User: The target is an acyl-CoA thioesterase from Deinococci, possibly one domain of it: MKLRVRFAETDQMGVAHHSAYVVWLEAARVEWLRRRGLSYREMEEAGLSLAVSRLEVTYRAAVYFDDELTLVPRLESVRSRRVAYSYRVERDGLLVATAVTEHVPTDRSGRATTVPARWLEPMLDLLANDP

The starting design is a 94-residue minibinder: DEEYASATIRFDYAPDGNVTATVYLARGKDPDASPSEKGGVPIAQVDVNKLSPESRAKMEAFLKEAEEKFKDNPSAAVDFLLRQIESFIKTLPQ

Where do they meet?

Model: The binder's first strand pairs with the target strand running from Val52 to Tyr59. Its second helix lies against the target's Tyr59, His18 and nearby loop residues, including Val15, His17 and Ala62. All structures and outcomes here are computed, not measured. Each trial makes one swap in the binder and is compared with the reference, the best design so far.

User: What does p.Phe88Tyr do, in the second helix?

Model: It is predicted to be very harmful. The binder's Phe88 only grazes the target's His18, and with tyrosine the complex cannot be placed reliably. So light a contact does not explain the drop, though the added hydroxyl may be hard to accommodate.

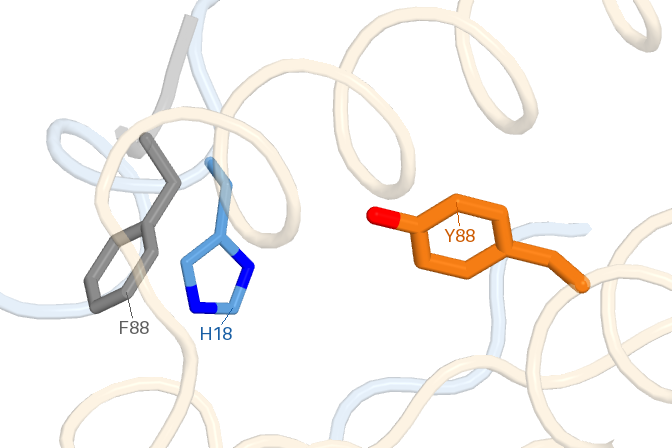
The p.Phe88Tyr variant is laid onto the earlier pose near His18, with the old side chain gray, the new one orange and target residues blue. Here and below, any dashes link polar atoms that lie close in one sampled model; a bond that most other predictions lack is treated as absent in the text.

User: And p.Asp12Trp, in the first strand?

Model: This swap is expected to hurt badly. The binder's Asp12 forms a salt bridge with the target's Arg54, and the variant has no dependable pose. Replacing a small countercharge with a bulky neutral ring plausibly costs that attraction.

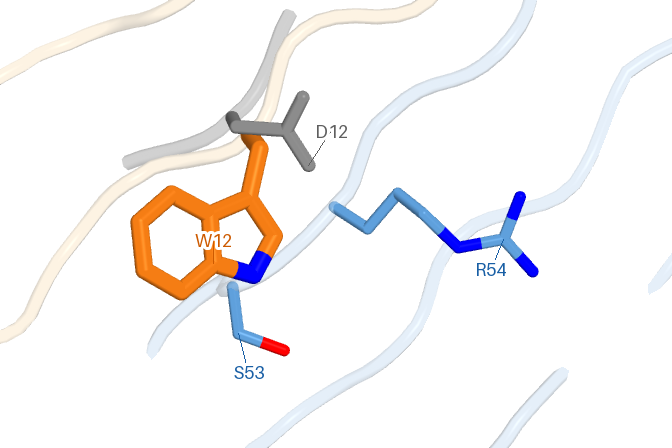
The p.Asp12Trp swap is shown with the target's Ser53 and Arg54.

User: How does p.Ile9Leu fare?

Model: It is predicted to be harmless, with no real gain, so the reference stays. Leucine keeps the backbone hydrogen bond to the target's Val57 but loses isoleucine's packing against Tyr59. The binder's Phe11 also stops packing against the target's Leu55. Apparently the preserved strand pairing and similar hydrophobic bulk suffice.

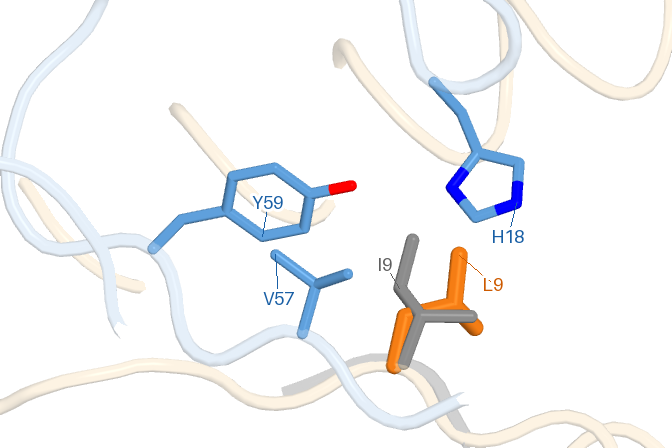
The p.Ile9Leu swap appears with the target's His18, Val57 and Tyr59.

User: What about p.Gln84Lys, in the second helix?

Model: It is predicted to diminish binding. The binder's Gln84 hydrogen-bonds to the backbone of the target's Ala16 and His18, and rests against His18 and Tyr59. Lysine leaves the pose uncertain. Its charged tip probably substitutes poorly for an amide that can both donate and accept hydrogen bonds.

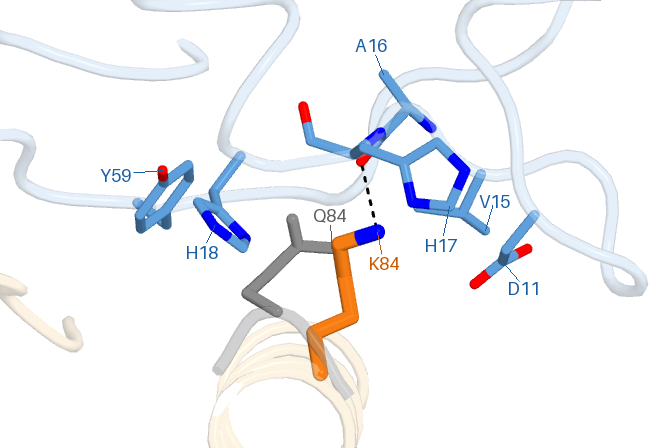
The p.Gln84Lys swap is drawn among target residues including Ala16, His18 and Tyr59.

User: What happens with p.Arg10Trp?

Model: The swap is predicted to be harmful. The binder's Arg10 lies against the target's Arg54 and Glu56, close to the like charge of Arg54. Tryptophan removes that charge, yet no reliable pose emerges. Arginine's fit along these side chains may outweigh any repulsion.

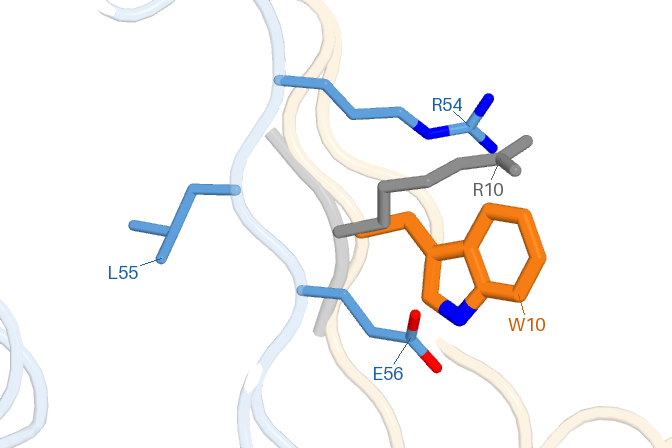
The p.Arg10Trp swap is shown beside the target's Arg54, Leu55 and Glu56.

User: And p.Ala7Gln, earlier in that strand?

Model: Here the change is predicted to diminish binding sharply. The binder's Ala7 makes a backbone hydrogen bond with the target's Tyr59, while the glutamine variant has no trustworthy pose. Glutamine has the same backbone groups, so its polar side chain is the likely difficulty.

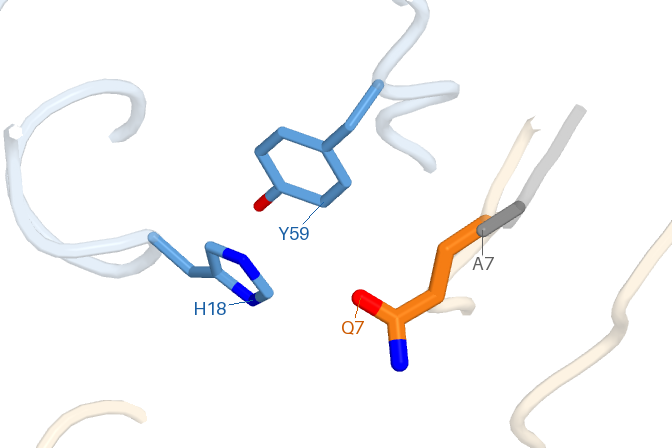
The p.Ala7Gln swap appears with the target's His18 and Tyr59.

User: What does p.Phe11Glu do?

Model: It is predicted to boost binding greatly, and this variant becomes the reference. The binder's Phe11 packs against the target's His18 and Leu55. Glutamate gives up that packing, keeps the backbone bond to Leu55 and gains a hydrogen bond to His18. Nearby, the binder's Ile9 now packs against His18, while Gln84 loses its bond to that residue's backbone. The likely lesson is that this histidine favors a polar partner here, although the neighboring adjustments may contribute.

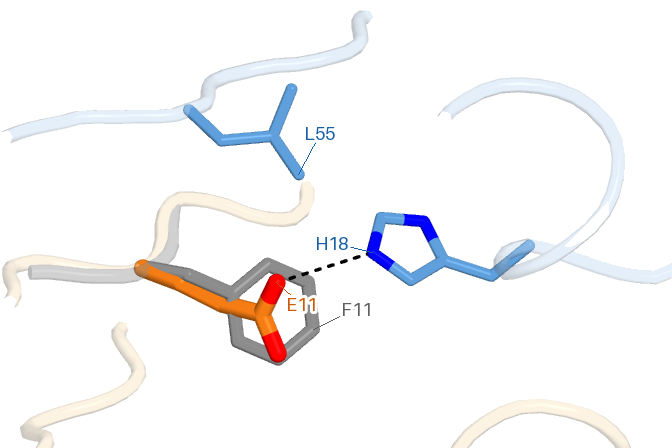
The p.Phe11Glu swap is drawn with the target's His18 and Leu55.

User: With Glu11 in place, how does p.Phe88Glu fare?

Model: It is expected to hurt severely. In this reference the binder's Phe88 packs against the target's His18, and glutamate leaves the complex without a clear pose. Position 88 seems to need a nonpolar surface, even though it faces the same histidine as Glu11.

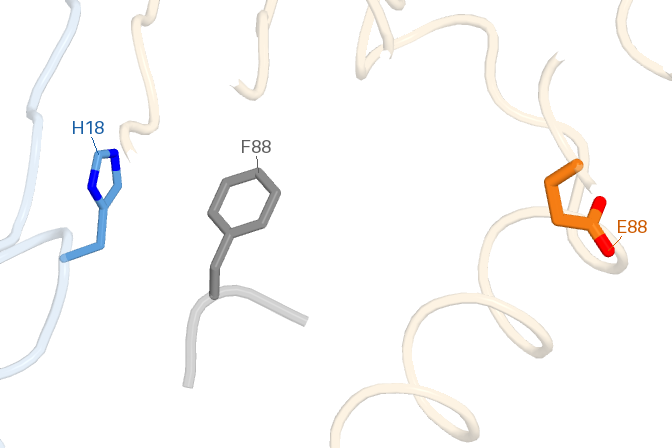
The p.Phe88Glu variant is overlaid on the earlier pose near the target's His18.

User: What about p.Arg10Lys?

Model: That swap is predicted to be very harmful. The binder's Arg10 still lies against the target's Arg54 and Glu56, and now also forms a salt bridge with Glu56. Lysine keeps the charge but yields no reliable pose, suggesting that arginine's reach or flat guanidinium group matters too.

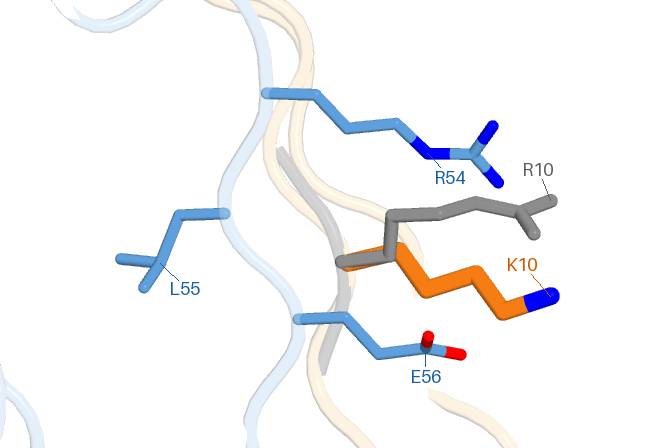
The p.Arg10Lys swap is shown with the target's Arg54, Leu55 and Glu56.

User: And p.Arg10Tyr?

Model: It is predicted to diminish binding greatly, and the pose is again unresolved. Tyrosine offers a flat ring but cannot form the salt bridge to the target's Glu56. Taken together, the swaps here suggest that neither flatness nor charge alone replaces arginine.

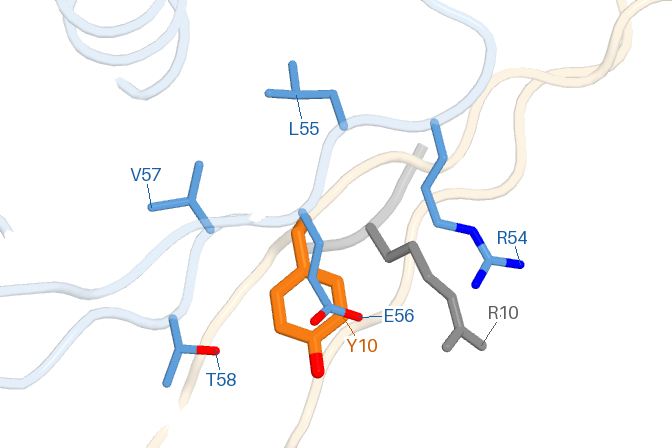
The p.Arg10Tyr variant is laid onto the earlier pose beside the target's Arg54 through Thr58.

User: What comes of p.Ser87Tyr, in the second helix?

Model: This one is expected to hurt a great deal. The binder's Ser87 only brushes the target's His17 and His18. Tyrosine packs against His17, but the binder's Gln84 loses its packing against the target's Tyr59. The large ring may gain its contact by disturbing how the helix sits.

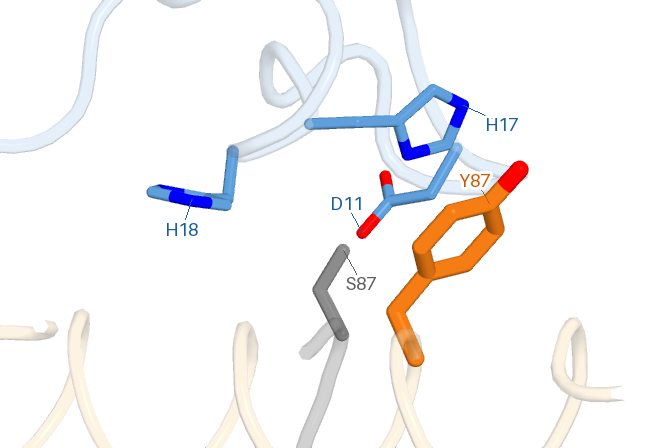
The p.Ser87Tyr swap appears with the target's Asp11, His17 and His18.

User: How about p.Gln84Thr?

Model: Threonine is predicted to be very harmful. It keeps glutamine's packing against the target's Tyr59 but loses the hydrogen bond to the Ala16 backbone. It is probably too short to reach, and its branched side chain also tends to suit helices poorly.

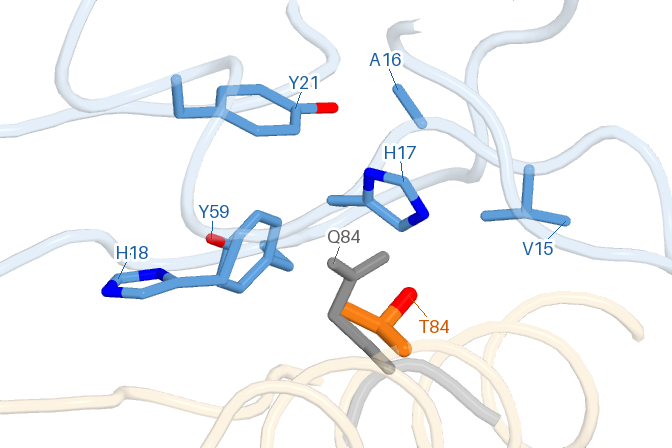
The p.Gln84Thr swap is drawn among target residues including Ala16, His18 and Tyr59.

User: What does p.Ser6His do, in the first strand?

Model: It is predicted to diminish binding steeply. Both serine and histidine make only glancing contact with the target's Thr58, Tyr59 and Arg60. Elsewhere, the binder's Ser36 gains a hydrogen bond to the target's Glu56. These contacts do not explain the decline.

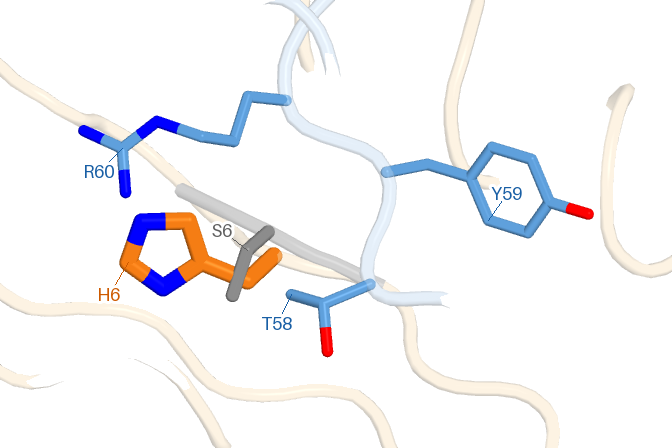
The p.Ser6His swap is shown with the target's Thr58, Tyr59 and Arg60.

User: And p.Ala7Leu?

Model: It is predicted to be helpful, and the reference now carries Leu7 along with Glu11. Leucine keeps the backbone hydrogen bond to the target's Tyr59 and adds packing against that residue, although the binder's Arg10 loses its salt bridge to the target's Glu56. Given the glutamine result in the starting design, extra size here seems useful when it is nonpolar.

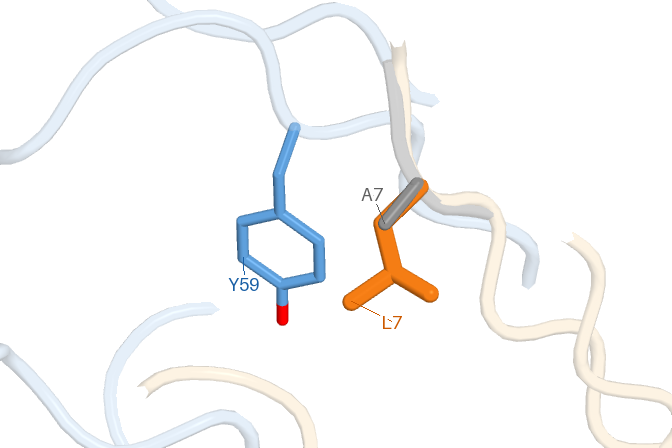
The p.Ala7Leu swap appears beside the target's Tyr59.

User: What happens with p.Phe88Leu?

Model: The swap is expected to hurt badly. The binder's Phe88 packs against the target's His18, and leucine gives no dependable pose. Since tyrosine and glutamate also fare poorly, the position appears to need phenylalanine's particular shape and nonpolar ring, perhaps partly for the binder's own fold.

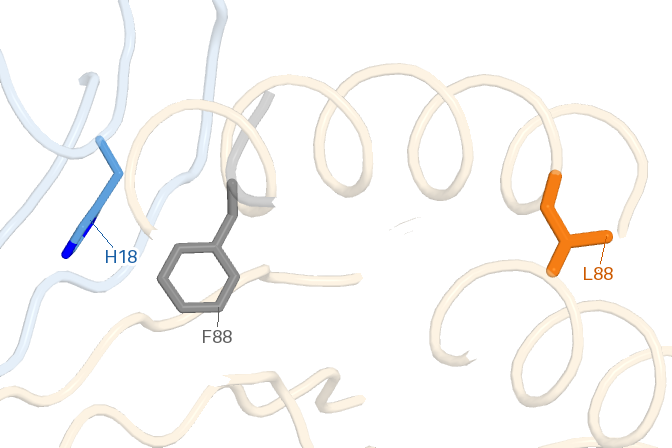
The p.Phe88Leu variant is overlaid on the earlier pose near the target's His18.

User: How does p.Ala77Leu fare, in the same helix?

Model: It is predicted to be very harmful. Neither side chain contacts the target consistently, while the binder's Ser34 and Ser36 gain hydrogen bonds to the target's Glu56. The contacts leave the loss unexplained, though crowding within the binder is possible.

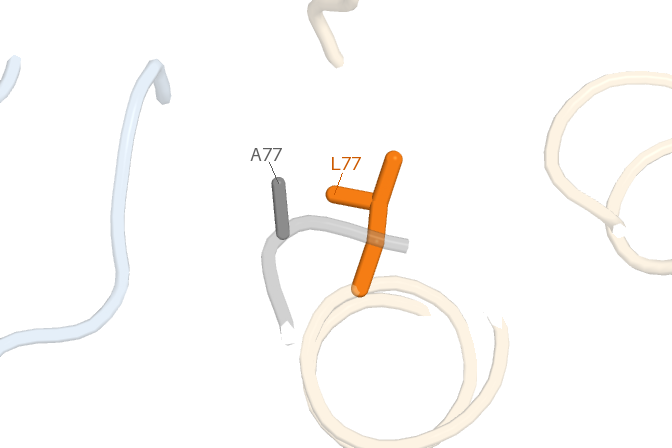
The p.Ala77Leu swap is shown with no target residue close enough to draw.

User: Which design comes out best overall?

Model: The one carrying p.Ala7Leu + p.Phe11Glu, which has a confidently modelled interface and is predicted to bind far better than the start: DEEYASLTIREDYAPDGNVTATVYLARGKDPDASPSEKGGVPIAQVDVNKLSPESRAKMEAFLKEAEEKFKDNPSAAVDFLLRQIESFIKTLPQ

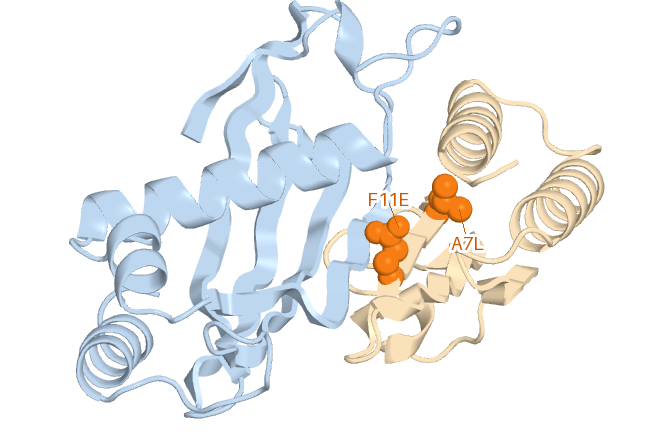
The final complex shows the target in pale blue and the binder in pale orange, with side chains that differ from the start as orange spheres.

User: So what does this target want from a binder?

Model: The predictions favor a paired strand, with binder positions 7, 9, 11 and 13 making backbone hydrogen bonds to the target's Tyr59, Val57, Leu55 and Ser53. Along it, they favor nonpolar leucine at 7 against Tyr59, isoleucine or leucine at 9, and glutamate at 11 to hydrogen-bond with His18. Arginine at 10 and aspartate at 12 suit the face carrying the target's Arg54 and Glu56.

On the binder's helix, Phe80, Leu81 and Gln84 gather around the target's Tyr59, while Phe88 rests against His18. Of these, only 84 and 88 are probed, and both do best unchanged.

The predictions argue against glutamine at 7, tryptophan at 12, and even similar-looking replacements for Arg10 or Phe88. They also disfavor the larger side chains tried at 6, 77 and 87, so little contact with the target does not mean there is room to spare.